# Minibinder design against arsenate reductase

The target is arsenate reductase from a Gammaproteobacteria bacterium.

Target sequence: MKEIIIYHNPRCSKSRQTLELLTKKGYSPKIINYLDSVLSYRDIENLIIILKIKPRELLRKSELEYKENNLDNNKLTDKEIINYMVKIPKLIERPIVVYGDKAIIGRPPENIYKLL

Starting binder: NRERERESEDFQARVMVQLLREHKAKFEGAEASRALREKAMGYIRDAEAEGDRVWLRAARRAYAEVRAE

Here is the predicted structure of the unmutated complex.
């Protein structure tokens, strides 16, 4: 059986709901608290590739740090956007669930059914 | 359903114990106790702000368990 990984924020209700739903469906996901464990540039780049999104789509626009760093700037490159998420993990949308070569964002938590 | 809530609380508490233990383990002595308290109180305050009573009870139980170790 392929490994399931959840990039988890315990302070986020959608993250908690997603984790509980995975467990109720019989999975035992590896839990990565990405705010406490550093994600590298490569890690974030790989997540974006698997998610099949643009780097900007992974940014949380509601964060104070989004506004403070003027991330609305459309001249920012994909590399610059990923580097901001390396420096400021709070900017990363969550939870992210990876199953083999597929991934989803658990918003809503029921998106995990797209992996199954 | 109260049984479903109890099961959810138990599950969330077990996850929280794991996360609190992992955080505490990064520090030593008095620093570890401070780090544990600050992290756990952060979770508790967030649960209070959300009004999530199941998660609040889970966070309080988890803090008590790890603190007693």
């Amino acid at each position: 059986m392929k490994e399931i990984i959840i990039y988890h924020n315990p302070r986020c209700s959608k993250s908690r709901q997603t984790l509980e739903l995975l467990t109720k469906k019989g999975y035992s996901p590896k839990i990565i608290n990405y705010l406490d464990s550093v994600l590298s540039y490569r890690d974030i780049e790989n997540l974006i590739i698997i998610l099949k999104i643009k780097p900007r789509e992974l940014l949380r626009k509601s964060e104070l740090e989004y506004k403070e760093n003027n991330l609305d700037n459309n001249k920012l490159t994909d590399k610059e956007i990923i580097n901001y998420m390396v420096k400021i993990p709070k900017l990363i949308e969550r939870p992210i669930v990876v199953y083999g070569d597929k991934a989803i964002i658990g918003r809503p938590p029921e998106n995990i059914y797209k992996l199954l | 359903n109260r049984e479903r809530e109890r099961e959810s609380e138990d599950f969330q508490a077990r996850v929280m114990v794991q996360l609190l233990r992992e955080h505490k383990a990064k520090f030593e002595g008095a620093e570890a106790s401070r780090a544990l308290r600050e992290k756990a109180m952060g979770y508790i305050r967030d649960a209070e702000a959300e009004g999530d009573r199941v998660w609040l009870r889970a966070a309080r139980r988890a803090y008590a368990e790890v603190r007693a170790e």

All structures and effects described here come from computation, and none has been measured in an experiment.

## Candidate 1: L19V

L19V lowers predicted affinity. In the starting design, which is the first template, binder L19 on helix 1 rests against P10 in a target loop. Valine may be too short to reach the proline ring, but the variant has no reliable pose to confirm this.

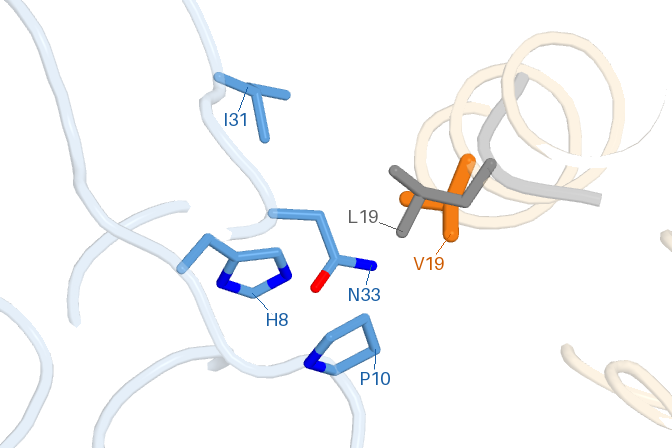
L19V near target H8, P10, I31 and N33, with the old side chain gray, the new one orange and target residues blue. These views use one predicted model apiece and draw its polar contacts as dashes; a bond that most other predictions lack is treated as absent in the text.

## Candidate 2: S8H, Q12N, E50Q

With S8H, Q12N and E50Q, predicted affinity falls. On helix 1, binder S8 hydrogen-bonds to target E20, while Q12 only grazes target R16 and E20. Binder E50, on helix 2, forms a salt bridge with R16 that neutral glutamine cannot make. That loss may contribute, though the replacements are not separated and the new pose is uncertain.

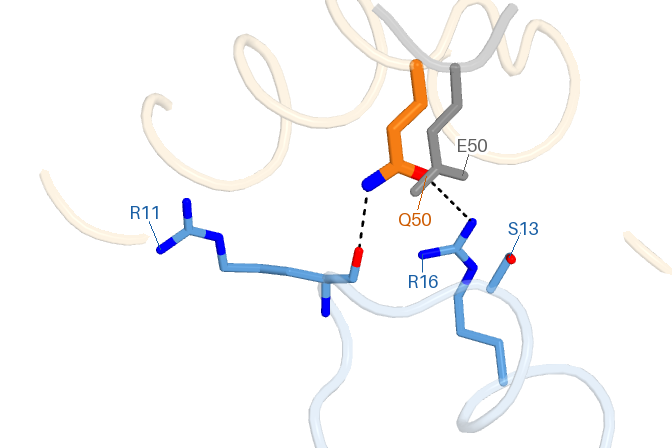
E50Q beside target R11, S13 and R16.

## Candidate 3: S8K, Y43I, D46E

Combining S8K, Y43I and D46E brings predicted affinity down. On helix 2 of the template, Y43 lies against target P10 and R11, and D46 pairs with R11. Isoleucine lacks the broad ring, glutamate moves the charge outward, and lysine replaces the serine bonded to target E20. No dependable pose shows which matters.

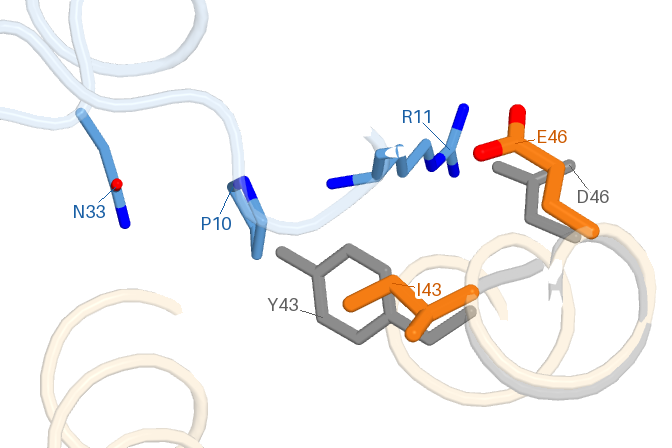
Y43I and D46E with target P10, R11 and N33.

## Candidate 4: L19I, K26Y, Y43H

Predicted affinity drops for L19I, K26Y and Y43H. Binder L19 and Y43 both meet target P10, and K26 on helix 1 hydrogen-bonds to the backbone of target D36. A differently branched side chain and a smaller ring may fit the proline less well, and tyrosine lacks lysine's amine. The variant cannot be placed with confidence.

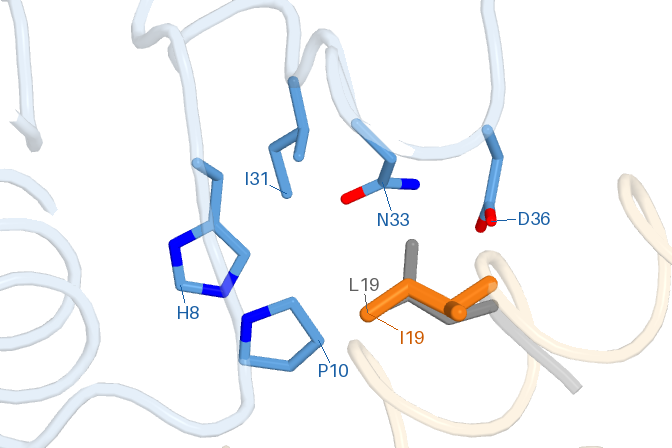
L19I among target H8, P10, I31, N33 and D36.

## Candidate 5: F11E, L19T, W55Q

F11E, L19T and W55Q together reduce predicted affinity. Binder F11, on helix 1, covers target L19, E20 and T23. Binder L19 meets target P10, and W55 on helix 3 spans P10, R11 and R16. Polar replacements probably strip away useful packing, although no trustworthy pose emerges.

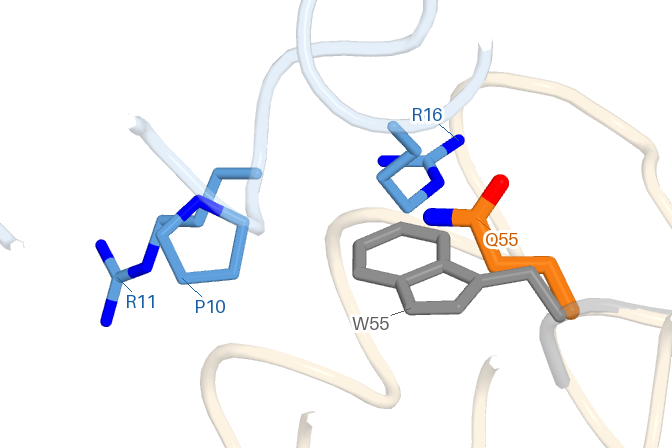
W55Q laid onto the template's pose, with target P10, R11 and R16.

## Candidate 6: G42S

G42S raises predicted affinity sharply. Binder G42, on helix 2, scarcely reaches target R11, whereas serine hydrogen-bonds to it. A small hydroxyl group plausibly suits an arginine already flanked by binder Y43 and D46, adding a partner with little bulk. This design becomes the template.

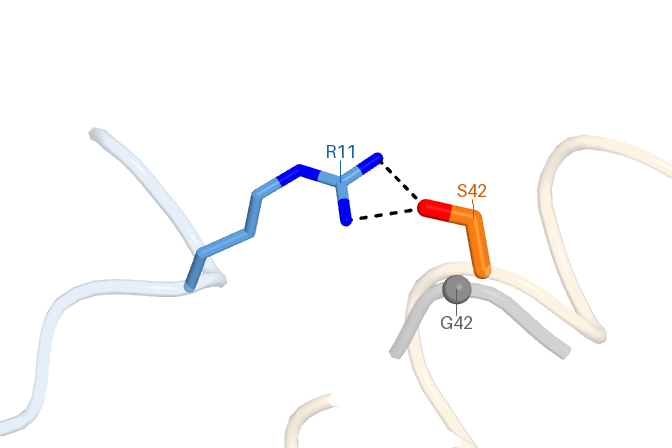
G42S next to target R11.

## Candidate 7: Q12R, E50P

Predicted affinity falls steeply with Q12R and E50P. Binder Q12 lightly brushes target R16 and E20, so arginine there could put a positive charge near R16. Proline removes E50's salt bridge to R16 and may distort helix 2. Without a reliable pose, both explanations are tentative.

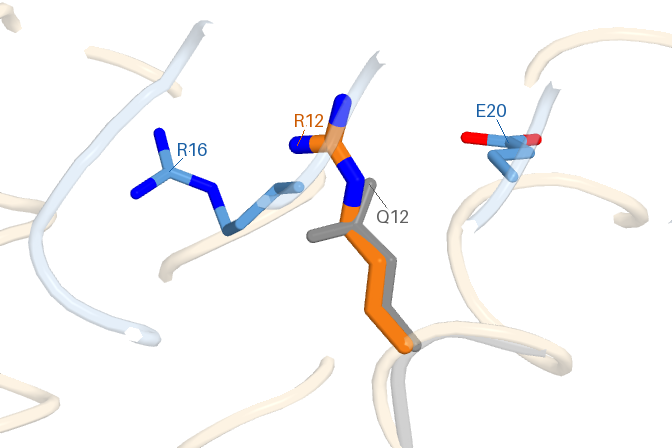
Q12R superimposed on the template's pose, with target R16 and E20.

## Candidate 8: S8D, F11N, M16L

For S8D, F11N and M16L, predicted affinity falls. Binder D8 gains a salt bridge to target K24, but sits against the like charge of target E20, where serine made a hydrogen bond. Binder N11 only skims E20 and T23 and loses phenylalanine's contact with target L19. On helix 1, L16 meets target P10 more fully than methionine did.

Elsewhere, binder H23 gains a hydrogen bond to target D36, binder R4 nears the like-charged target K24, and binder Y43 loses the template's hydrogen bond to target N33. Repulsion and lost packing seem to outweigh the gains.

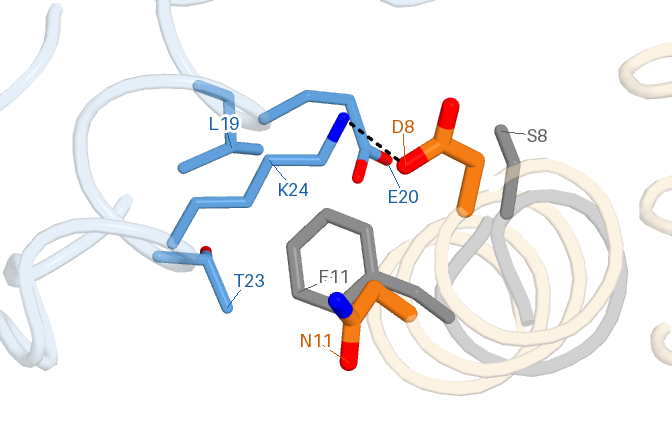
F11N and S8D with target L19, E20, T23 and K24.

## Candidate 9: S8D, D46K, E50K

S8D, D46K and E50K cause a large fall in predicted affinity. Binder D46 and E50 pair with target R11 and R16, so lysines would turn attraction into repulsion. Aspartate again replaces the serine facing target E20. Charge mismatch is a likely cause, though the pose is unresolved.

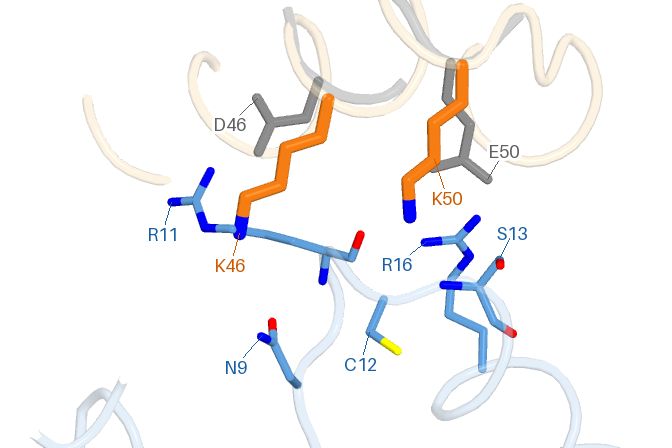
E50K and D46K laid onto the template's pose, with target N9, R11, C12, S13 and R16.

## Candidate 10: Y43F, D46A, D52N

With Y43F, D46A and D52N, predicted affinity is far lower. Phenylalanine keeps a ring but lacks the hydroxyl for binder Y43's bond to target N33. Alanine cannot pair with target R11, and asparagine neutralizes D52, a binder loop residue that bridges to target R16. These losses may add up, but no confident model of the complex is available.

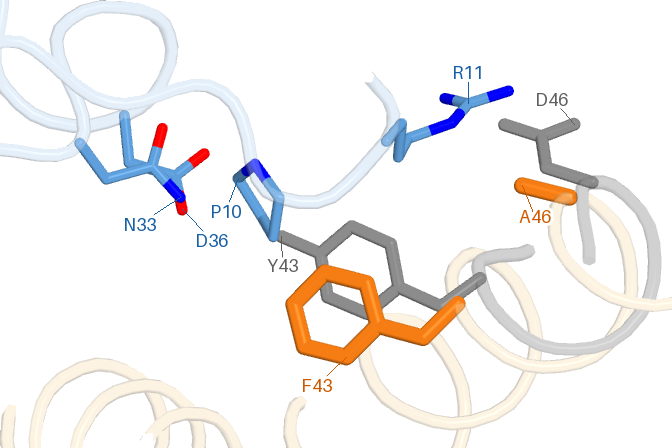
Y43F and D46A near target P10, R11, N33 and D36.

## Candidate 11: H23Y, A35R

H23Y and A35R give a large rise in predicted affinity. On helix 1, binder H23 hardly meets target D36, while the longer tyrosine settles against it. Position 35, on helix 2, makes no lasting target contact as either residue. The tyrosine offers the more visible explanation, but it is not tested alone. Both replacements enter the template.

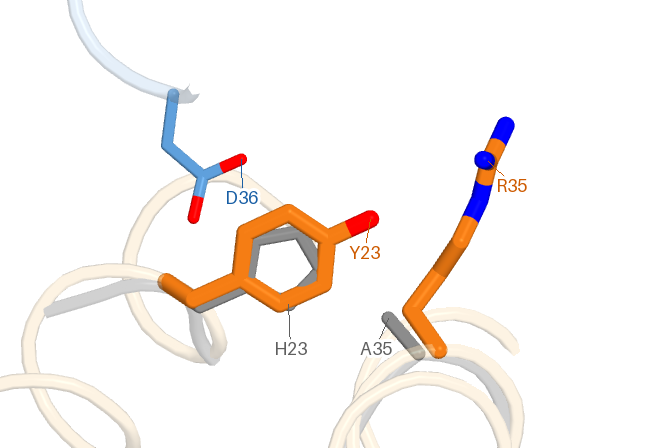
H23Y and A35R, with target D36.

## Candidate 12: S8G, F11W, Y23D

Predicted affinity plunges with S8G, F11W and Y23D. Glycine removes the binder hydroxyl facing target E20, and tryptophan may be too bulky where F11 fits against the target helix. Aspartate at binder position 23 swaps the ring resting on target D36 for a like charge. The pose is too uncertain to distinguish these possibilities.

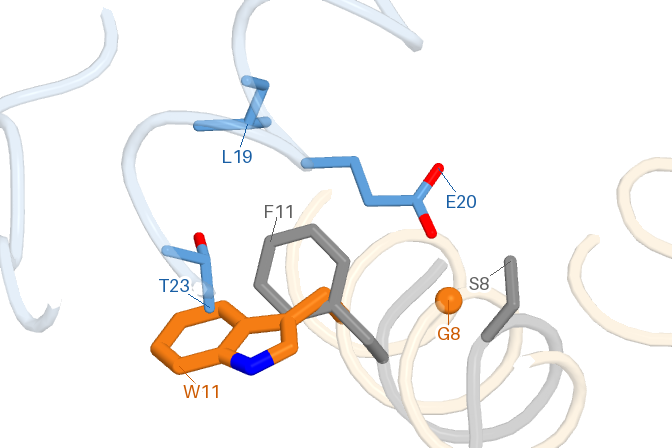
F11W and S8G beside target L19, E20 and T23.

## Candidate 13: K39Y, W55F

K39Y and W55F cut predicted affinity substantially. Binder K39, on helix 2, forms a salt bridge with target D36 despite lying near the positive target R11. Tyrosine offers D36 only a hydrogen bond. Binder F55 retains tryptophan's contact with target R16 but loses P10 and R11.

Binder Q12 gains a hydrogen bond to R16, but V15 leaves target I31, Y23 leaves D36, and K26 loses its bond to the D36 backbone. The interface appears to loosen well beyond the replaced residues.

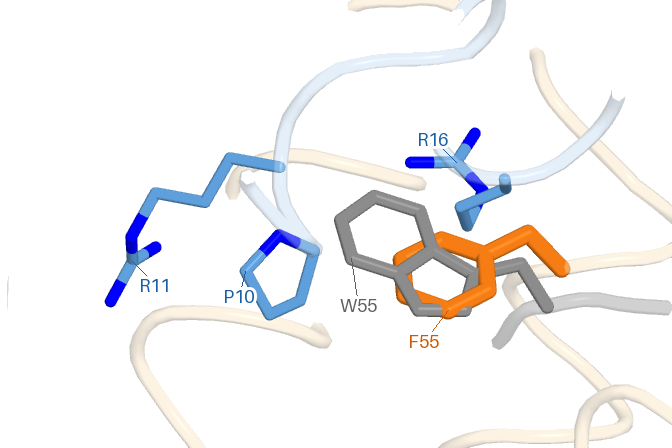
W55F with target P10, R11 and R16.

## Candidate 14: R53E

R53E leaves predicted affinity essentially unchanged. Binder position 53, on helix 3, has no persistent target contact before or after, which probably explains why reversing its charge matters so little. The template keeps arginine.

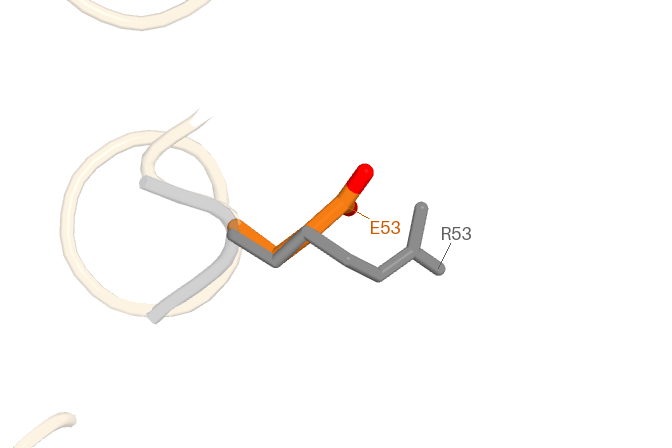
R53E, with no target residue close enough to draw.

## Candidate 15: F11T, K39N

Under F11T and K39N, predicted affinity declines. Binder T11 still meets target T23 but no longer covers target L19 and E20. Binder N39 only brushes target R11, shedding the charge conflict there along with the salt bridge to target D36. The shorter side chains apparently give up more than they relieve.

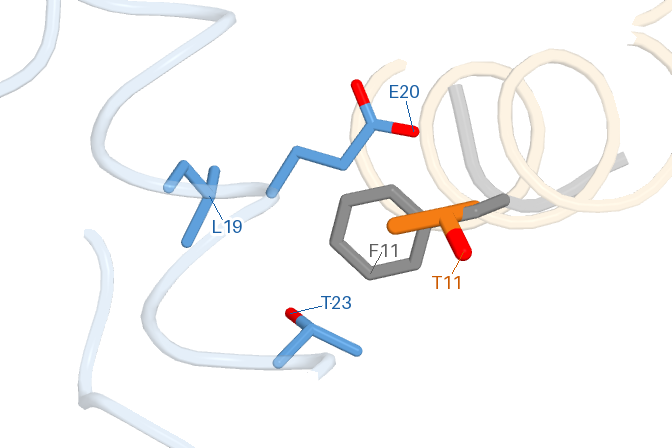
F11T near target L19, E20 and T23.

## Candidate 16: A25G, A58G, A59L

Predicted affinity rises with A25G, A58G and A59L. Binder position 25 on helix 1 and positions 58 and 59 on helix 3 make no steady target contact, before or after. Other contacts shift: binder Q12 settles on target R16, M16 on P10, and binder L19 moves from P10 to target I31, while W55 loses R11. The helices may sit slightly differently, but the contacts do not clearly explain the gain. All three replacements are kept.

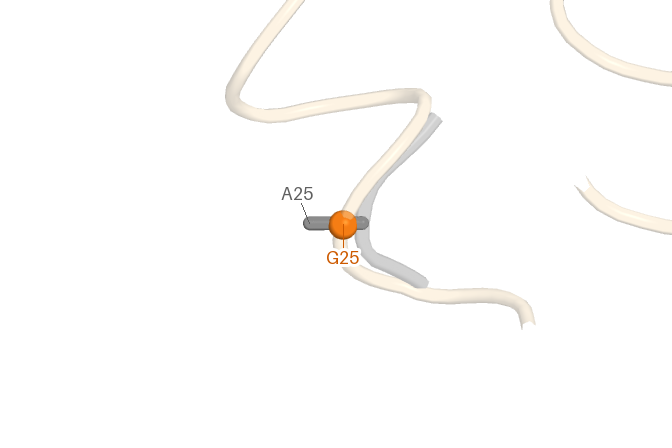
A25G, with no target residue near enough to show.

## What the target wants from a binder

Candidate 16 is the best design, with predicted affinity far above the start. It carries H23Y, A25G, A35R, G42S, A58G and A59L.

Final binder: NRERERESEDFQARVMVQLLREYKGKFEGAEASRRLREKAMSYIRDAEAEGDRVWLRGLRRAYAEVRAE

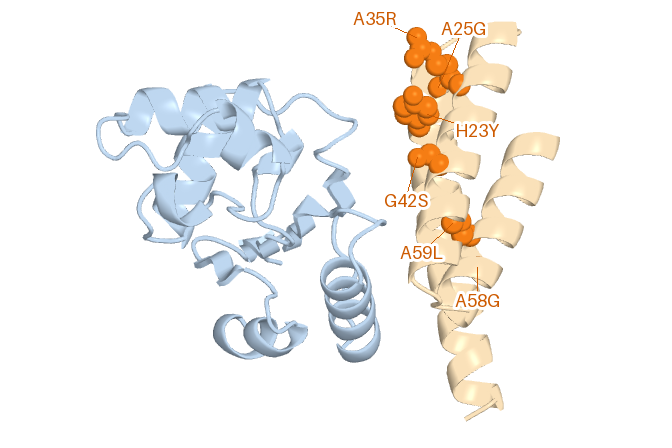
The final complex, with the target pale blue, the binder pale orange and side chains that differ from the start as orange spheres.

The predictions favor acidic and hydrogen-bonding partners for the target's arginines: binder S42 and D46 for R11, and E50 and D52 for R16. Serine at 42 is the only gain traced to a single replacement. Around target D36, they favor binder Y23 for packing, K39 for a salt bridge and K26 for a backbone hydrogen bond. Binder S8 supplies a small neutral partner for target E20.

Large nonpolar surfaces carry the rest of the modelled interface. Binder F11 covers target L19, E20 and T23, binder V15 and L19 meet target I31, and binder M16, Y43 and W55 surround target P10, with Y43 also bonding to target N33.

The predictions disfavor lysines facing the target's arginines, acids beside target E20 or D36, neutralizing the salt bridges, and shrinking binder F11, L19, Y43 or W55. Enlarging F11 also appears in a poorer design. Most of these warnings rest on combined replacements, often with uncertain poses, so they are firmer as a pattern than for any single position.